# Designing a minibinder against tRNA-intron endonuclease

The target was tRNA-intron endonuclease: MSFDFETKISAKFIDEKTIVLNPKMQNILTERGFGELQNNTLVLDSFETLYLLYNNKLELKKVNKNIIFDELIQKYTQKDDDTLTRFLLYRDLRTKGYVVKDGFGFDSDFRVYEKGNYGKKDAKFLIFAFNEGTQQKIGKLYKNIQEITQMGKEPIIAVIERRGEIIYYKINKMNFLENQSELEMKDFNFN

The starting binder was: MKIPENIGVIVENDGYISLYREEPNLILILNEDGELKGYAIRVDLTEEEVEEAYELLKEYIEQ

Predicted structure:
Amino acid sequence: MSFDFETKISAKFIDEKTIVLNPKMQNILTERGFGELQNNTLVLDSFETLYLLYNNKLELKKVNKNIIFDELIQKYTQKDDDTLTRFLLYRDLRTKGYVVKDGFGFDSDFRVYEKGNYGKKDAKFLIFAFNEGTQQKIGKLYKNIQEITQMGKEPIIAVIERRGEIIYYKINKMNFLENQSELEMKDFNFN
Amino acid sequence: MKIPENIGVIVENDGYISLYREEPNLILILNEDGELKGYAIRVDLTEEEVEEAYELLKEYIEQ
């Protein structure tokens, strides 16, 4: 686990949002790429909230009652059957040391920053989650590869196996003019 | 064309994604007619494994 702070973060669950009000706790989180700051409040998205709860780094209260990981993930799963799969992907990326944010366009699941680049450069990778043996939206992703690349992003397929293992693949489009250059491996590592 | 057991396959047309082998290094992206439209290469490979994946892809293309 890559947490480098001891403070347990206090948050409130209001109107389906996770809100952190304490400025010191906000700084701990934003320095590590968690949340979006608006008008002196820090809002954590659902997977950020789940991840911090999962690792016992967040105390989340609705009114005066604590919300625990099992309750919150069950709640989100009722709205989206893929919640657990996407959480496993989120957790794997965060544990590897990447900053992970909600996807940006093209039905992507997450956008991911290169290590050391959060706050300095835009996210580099768009992550598309696929379950082994299920229907996938590969055709839409494939049609959009060139546009994604023109935005300076790399499309990554994350294949989540039934046992929860996640294997990452860089997707490429075949075309005749690029066959020789496309056969060269680019150094790309999620270590 | 026959697909080697060590290669994964994704069929483009909203069909099932079928991986014939657990954790393949190379995935072929085919349309319904079996035409190669794209490929995906596992990102955490050694240089030797990358070379092997590209040689398999090249063999498939040249068939």
């Amino acid at each position: 686990m890559s947490f480098d702070f001891e403070t347990k973060i206090s948050a409130k669950f209001i109107d389906e949002k996770t809100i952190v009000l304490n400025p010191k706790m906000q700084n701990i989180l934003t320095e590590r790429g968690f949340g979006e700051l608006q008008n002196n409040t820090l809002v954590l998205d659902s997977f950020e909230t789940l991840y911090l709860l999962y690792n016992n780094k967040l105390e989340l209260k609705k009114v005066n009652k604590n919300i625990i990981f099992d309750e919150l993930i069950q709640k989100y799963t009722q709205k989206d059957d893929d919640t657990l799969t996407r959480f496993l992907l989120y957790r794997d990326l965060r544990t590897k040391g990447y900053v992970v944010k909600d996807g940006f366009g093209f039905d992507s699941d997450f956008r991911v920053y290169e290590k050391g680049n959060y706050g300095k450069k835009d996210a580099k990778f768009l992550i598309f989650a696929f379950n082994e043996g299920t229907q996938q939206k590969i055709g839409k992703l494939y049609k959009n590869i060139q546009e994604i690349t023109q935005m300076g992003k790399e499309p990554i397929i994350a294949v989540i196996e039934r046992r929860g293992e996640i294997i990452y693949y860089k997707i490429n489009k075949m075309n005749f003019l690029e066959n020789q250059s496309e056969l060269e491996m680019k150094d790309f590592n999620f270590n | 064309m026959k697909i080697p057991e060590n290669i994964g396959v994704i069929v483009e047309n909203d069909g099932y994604i079928s991986l014939y082998r657990e954790e393949p290094n190379l995935i072929l992206i085919l349309n319904e007619d079996g035409e190669l439209k794209g490929y995906a290469i596992r990102v955490d490979l050694t240089e030797e494994e990358v070379e092997e994946a590209y040689e398999l892809l090249k063999e498939y293309i040249e068939q």

All structures and outcomes described here were predicted by computer, and none was measured experimentally.

## Binder loops and the helix

Round 1 put isoleucine in place of the binder's Glu23, aspartate in place of Asn25, valine in place of Gly38 and asparagine in place of Asp44. The predicted loss was large. Glu23 had packed against target Ile167, near the like charges of target Glu161 and Glu165. Removing that repulsion might seem helpful, but the variant could not be placed reliably on the target, and no single edit could be blamed.

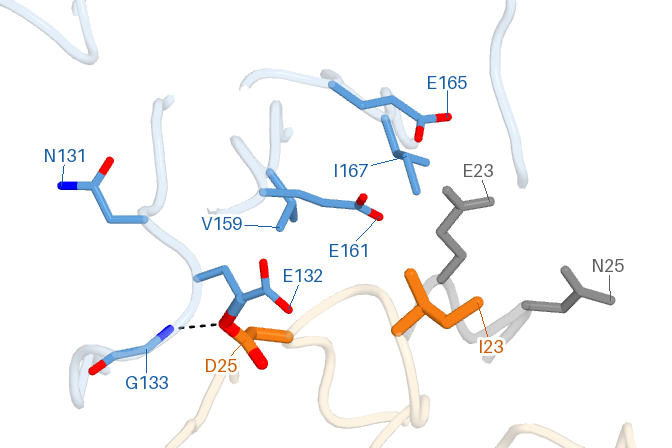
Isoleucine in place of Glu23 and aspartate in place of Asn25, with old side chains gray, new ones orange and target residues, including Glu161, Glu165 and Ile167, blue. Throughout, dashed lines are the polar contacts of just the one model drawn; the description keeps to bonds found in a majority of the models.

Round 2 tried valine in place of Tyr54, and predicted stability was essentially unchanged. Neither side chain at this helix position held a persistent target contact, although binder Val43 lost its packing against target Lys170. The starting binder remained the parent sequence, the one on which further edits were made.

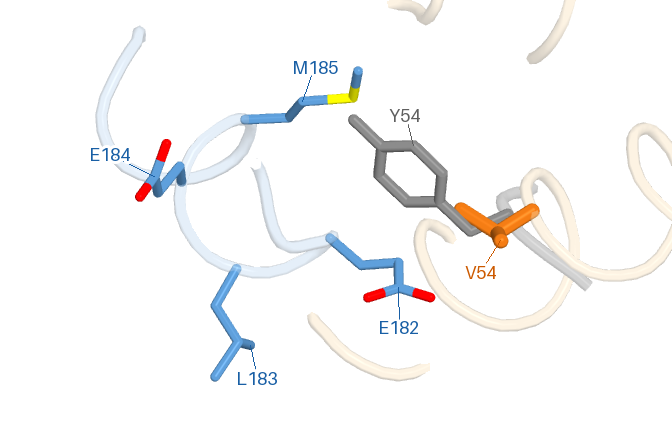
Valine in place of Tyr54, with target Glu182 through Met185.

## The first and fourth binder strands

In round 3, glutamate in place of Val11 was predicted to stabilize the complex. This first-strand valine had only grazed target Ile138, and glutamate made no lasting contact, so the contacts did not explain the gain. The edit was carried forward.

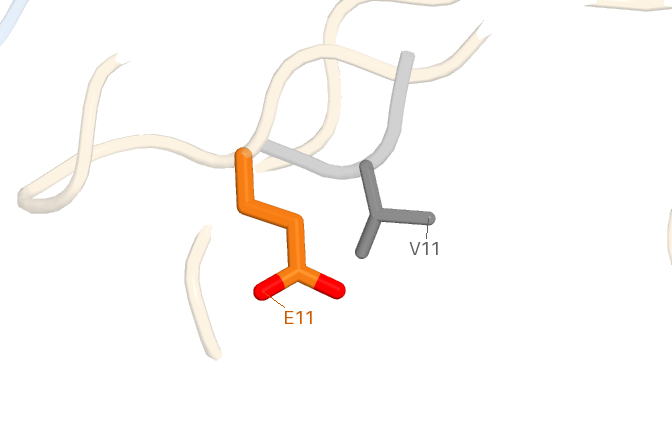
Glutamate in place of Val11, with no target residue near enough to show.

Round 4 combined alanine in place of Val9, valine in place of Leu36, methionine in place of Lys37 and leucine in place of Gly38. The predicted effect was positive, and all four entered the parent sequence.

On the fourth strand, Gly38 had only skimmed the target, whereas leucine reached target Leu141, Tyr142, Ile145, Ile171 and Lys173. Binder Met37 kept lysine's packing against target Tyr142 and added Ile138. Binder Val36 still met target Met174, and position 9 stayed out of contact. Filling a largely hydrophobic patch between a target helix and strand plausibly helped, although leucine's contribution was not isolated.

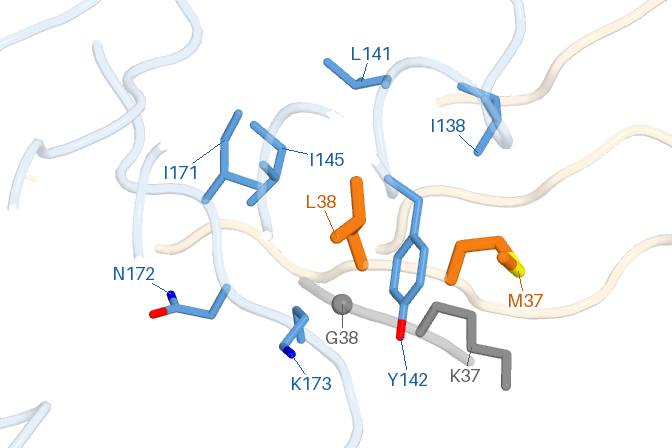
Leucine in place of Gly38 and methionine in place of Lys37, with target Ile138, Leu141, Tyr142, Ile145 and Ile171.

## Around target Lys137 and Ile138

Round 5, isoleucine in place of Glu12, gave a predicted loss. In the parent sequence, this first-strand glutamate packed against target Lys137 and Ile138 and formed a salt bridge with the lysine. Isoleucine merely brushed target Gly139, and the binder shifted, suggesting that the charge pair helped position it.

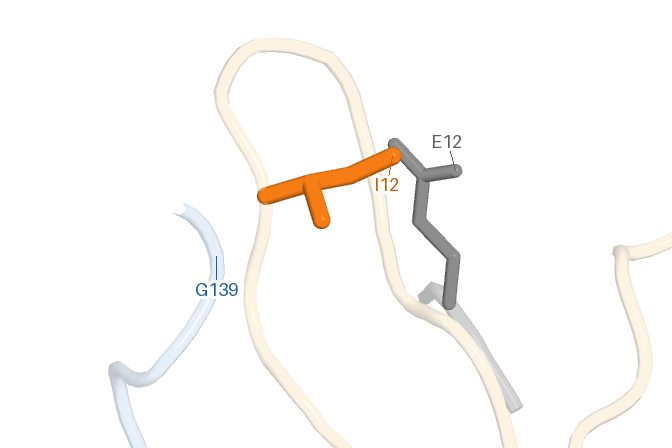
Isoleucine in place of Glu12 near target Gly139, with the old binder overlaid on the new pose.

Round 6 introduced aspartate in place of Glu12, asparagine in place of Tyr16, leucine in place of Pro24 and methionine in place of Arg42. Together they were predicted to destabilize the complex. The binder moved, and its Asp12 made no salt bridge, perhaps because it was too short. Binder Asn16 kept contact with target Gln135 but not Gly133, while positions 24 and 42 retained their partners.

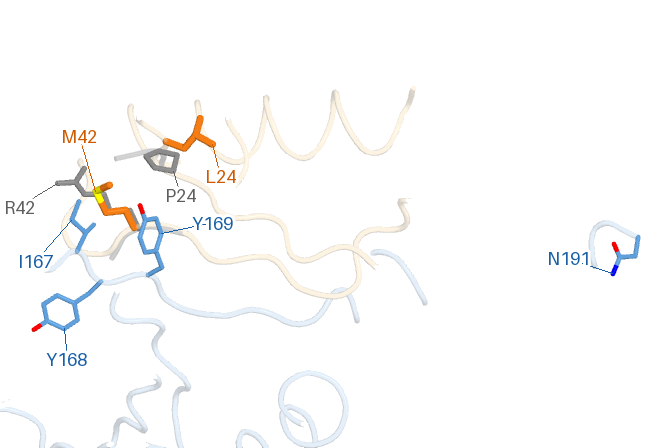
Methionine in place of Arg42 and leucine in place of Pro24, with target Ile167, Tyr168 and Tyr169.

Round 7 put valine in place of Tyr16, leucine in place of Ile17, lysine in place of Leu30 and lysine in place of Met37. The predicted effect was strongly negative, and no dependable binding arrangement emerged. Binder Tyr16 and Ile17 had lain along the target loop from Gly133 to Gln136, while Leu30 and Met37 had bordered target Ile138. Either disturbed loop packing or new charges beside a nonpolar surface could have been responsible.

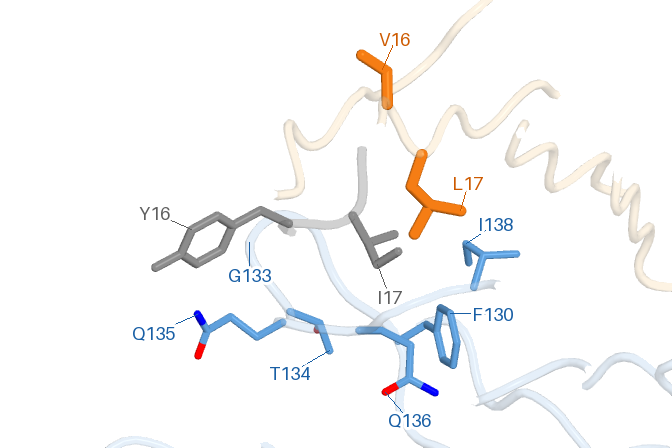
Leucine in place of Ile17 and valine in place of Tyr16, overlaid on the earlier pose beside target Phe130 and Gly133 through Gln136.

In round 8, aspartate in place of Ile29 brought a large predicted loss. The third-strand isoleucine had rested against target Ile138, and without it the binder's placement became uncertain. Burying a carboxylate against a hydrophobic side chain was probably too costly.

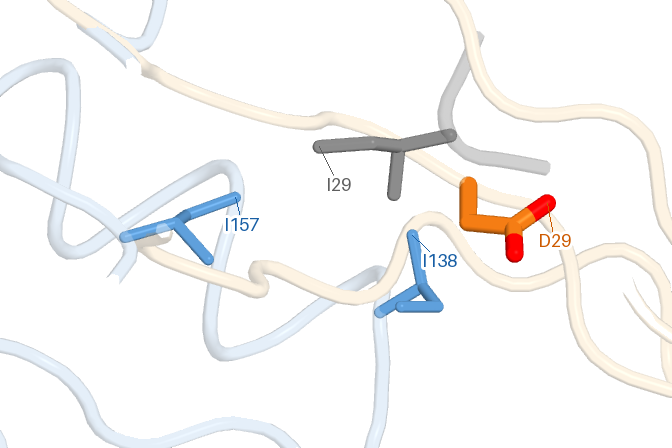
Aspartate in place of Ile29, overlaid on the earlier pose with target Ile138 and Ile157.

## The strand pairing and the binder helix

Round 9 tested threonine in place of Glu12, histidine in place of Tyr16, tyrosine in place of Asn31 and leucine in place of Tyr39. The set was predicted to destabilize the complex greatly. The binder shifted, positions 12 and 16 lost their contacts, and position 31 still had none. Binder Leu39 preserved the backbone hydrogen bond to target Asn172 and packing against Met174, but lost the tyrosine's packing against Asn172 and Lys173.

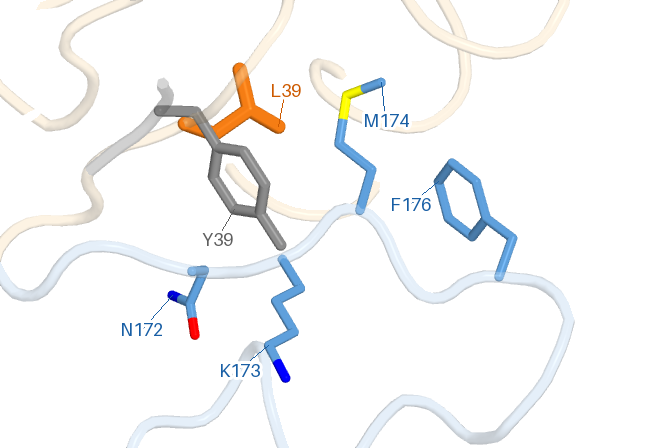
Leucine in place of Tyr39, with target Asn172, Lys173 and Met174.

Round 10 placed leucine in place of Glu51, with a sharply negative predicted effect. Neither residue at this helix position engaged the target consistently, so direct contacts offered no explanation. The binder settled differently, gaining a salt bridge from its Arg21 to target Glu161 but losing packing by its Tyr16 against target Gly133 and by its Glu23 against target Ile167.

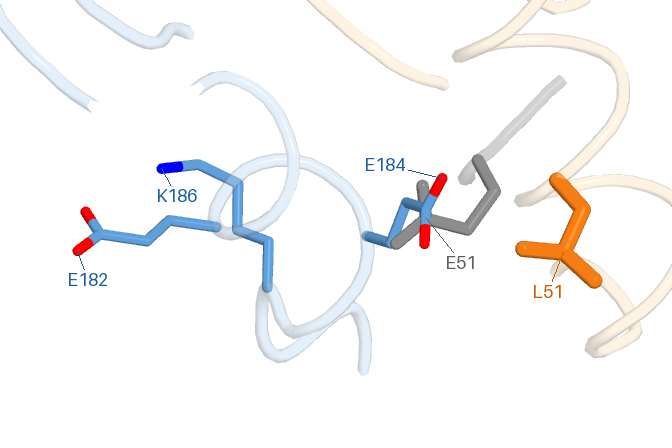
Leucine in place of Glu51, with target Glu182, Glu184 and Lys186.

Serine in place of Ile41, in round 11, produced a large predicted loss. Serine kept the fourth strand's backbone hydrogen bond to target Lys170 and added a hydrogen bond to Asn172, but packing against target Met185 disappeared and the binder moved. Isoleucine's nonpolar, beta-branched side chain may have supported the strand pairing better.

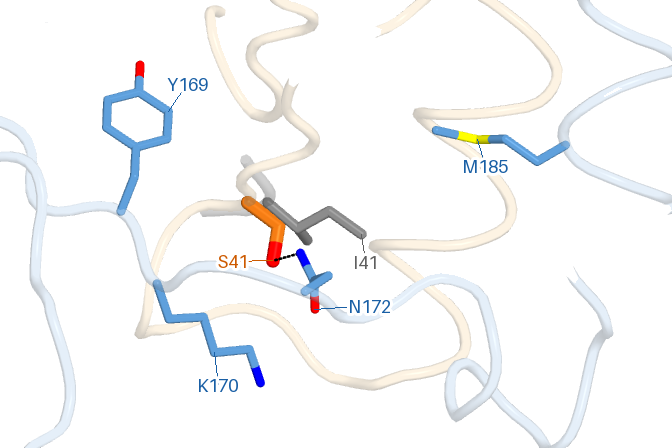
Serine in place of Ile41, with target Lys170, Asn172 and Met185.

## The third binder strand

Round 12, isoleucine in place of Leu30, yielded a predicted gain. Both residues made only glancing contact with target Ile138, but binder Ala40 now packed against target Ile157. The benefit may have been indirect, since isoleucine tends to favor strands. Ile30 joined the parent sequence.

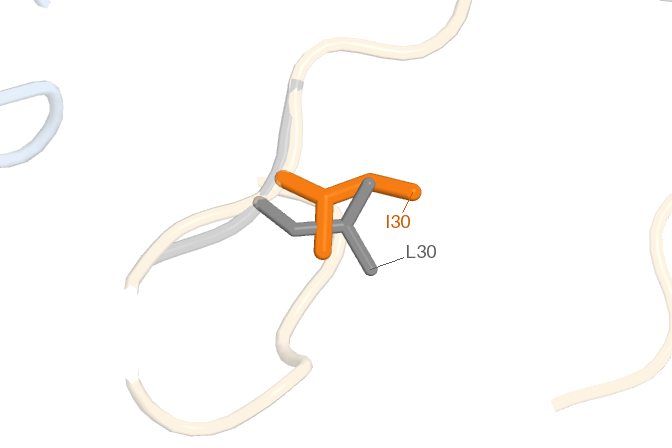
Isoleucine in place of Leu30, with no target residue within drawing range.

In round 13, phenylalanine in place of Ile29 had a negative predicted effect. The ring kept contact with target Ile138 and also reached Phe130, Leu141, Ile157 and Ile171, while binder Ala40 exchanged target Ile157 for Ile171. Broader contact thus did not guarantee a better fit. Together with the aspartate result, this suggested a site suited to a medium-sized hydrophobic residue.

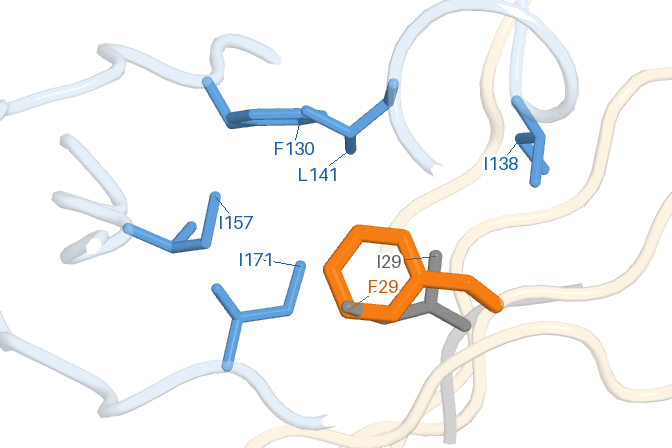
Phenylalanine in place of Ile29, among target Phe130, Ile138, Leu141, Ile157 and Ile171.

## The binder's amino-terminal region and its neighbors

Round 14 tried glutamate in place of Pro4, which was predicted to destabilize the complex severely. Neither loop residue held on to the target, yet the binder shifted, and its Ile10 and Glu12 lost packing against target Phe130, Lys137 and Ile138. Proline's rigidity may have helped orient the first strand.

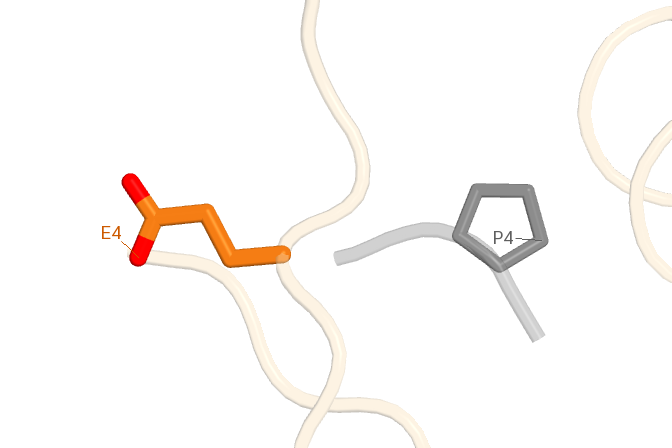
Glutamate in place of Pro4, with the old binder overlaid on the new pose and no target residue nearby.

Round 15 combined arginine in place of Glu12, phenylalanine in place of both Leu19 and Asn31, and alanine in place of Leu38. A large predicted loss followed, with no trustworthy placement of the binder. Its Leu19 had packed against target Asn131 and Glu132, and its Asn31 against target Ile138. Crowding there, repulsion between arginine and target Lys137, or emptying the patch filled by binder Leu38 could each have contributed.

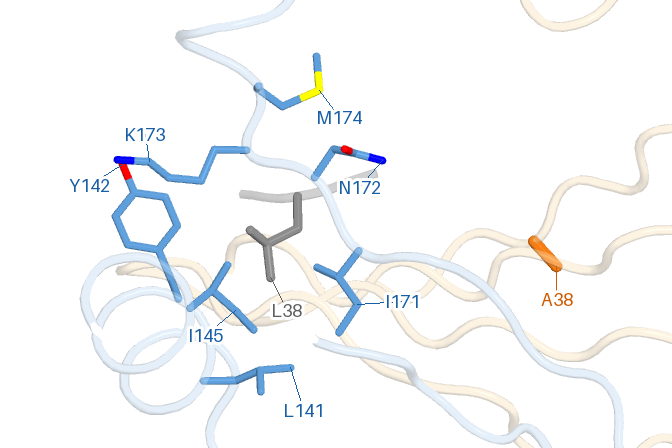
Alanine in place of Leu38, overlaid on the earlier pose with target Leu141, Tyr142, Ile145 and Ile171.

Round 16 repeated isoleucine in place of Glu12, now on the parent sequence containing Ile30. This time the predicted loss was large. The edit again removed the salt-bridge partner of target Lys137, and the binder could no longer be positioned with confidence. The size of the penalty apparently depended on the surrounding sequence.

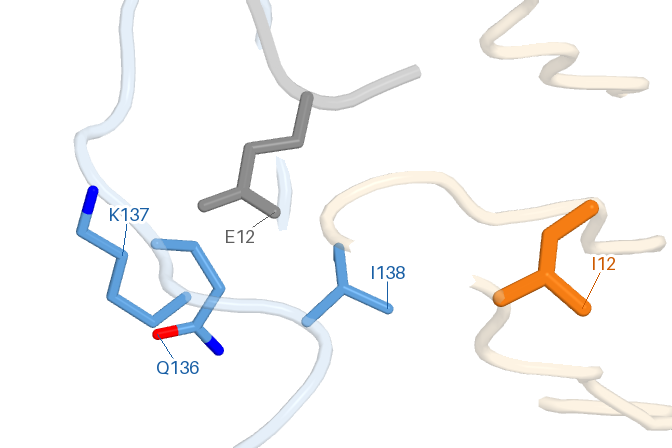
Isoleucine in place of Glu12, overlaid on the earlier pose with target Gln136, Lys137 and Ile138.

Round 17 introduced valine in place of Leu19, asparagine in place of Pro24, alanine in place of Ile30 and tyrosine in place of Ile41. The predicted effect was strongly negative. Positions 24 and 41 kept their backbone hydrogen bonds, but Val19 packed against target Phe130 instead of Asn131 and Glu132, and Ala30 lost touch with the target. The displaced binder also lost its Glu12 packing and the backbone hydrogen bond from its Gly15 to target Gln136.

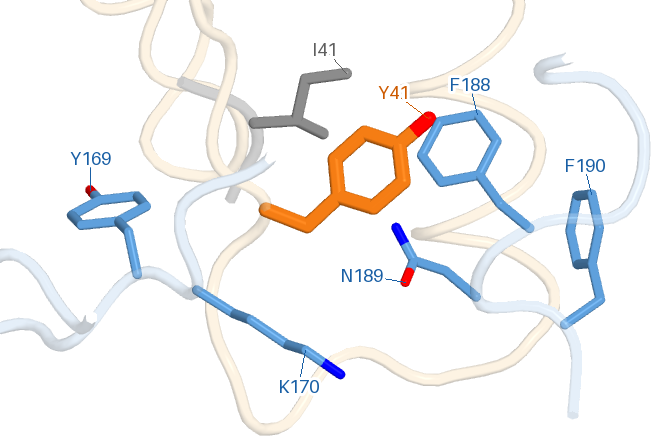
Tyrosine in place of Ile41, with target Tyr169, Lys170, Phe188 and Phe190.

In round 18, glutamine in place of Gly15 caused a large predicted loss. The loop's backbone hydrogen bond to target Gln136 vanished, the binder moved, and its Glu12 and Ile17 lost packing. Glycine probably allowed a backbone shape that glutamine could not easily adopt.

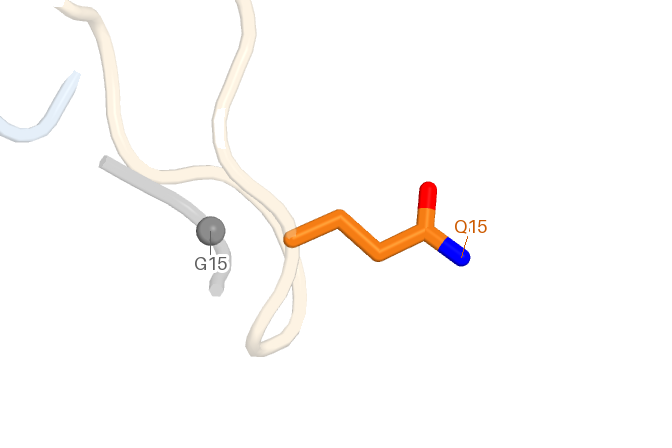
Glutamine in place of Gly15, with the old binder overlaid on the new pose and no target residue near enough to draw.

## The whole interface

The best design came from round 12 and carried Ala9, Glu11, Ile30, Val36, Met37 and Leu38, for a large predicted gain over the start.

Its sequence was: MKIPENIGAIEENDGYISLYREEPNLILIINEDGEVMLYAIRVDLTEEEVEEAYELLKEYIEQ

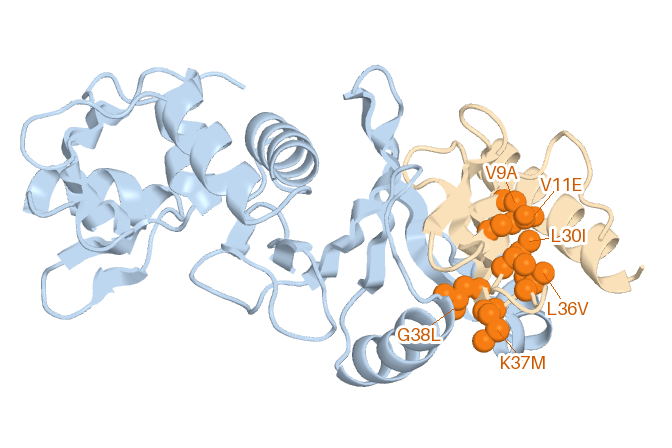
The final complex, with the target pale blue, the binder pale orange and side chains that differ from the start as orange spheres.

The predictions favored a binder that paired its backbone with two parts of the target. Binder Tyr39, Ile41 and Val43 bonded to target Asn172, Lys170 and Tyr168, while binder Gly15 and Ile17 bonded to the target loop from Gly133 to Gln136.

Single edits supported glutamate at binder position 12, opposite target Lys137, along with glycine at 15, a medium-sized hydrophobic residue at 29 and isoleucine at 30 and 41. Grouped edits pointed less firmly to substantial nonpolar side chains at 37 and 38, against the target helix bearing Ile138 and Tyr142, and to tyrosines at 16 and 39.

The predictions disfavored aspartate or a bulky ring at 29, serine at 41, glutamine at 15 and removal of the salt bridge at 12. They also favored keeping binder Pro4, Glu11 and Glu51, so a residue without steady target contacts was not necessarily free to change.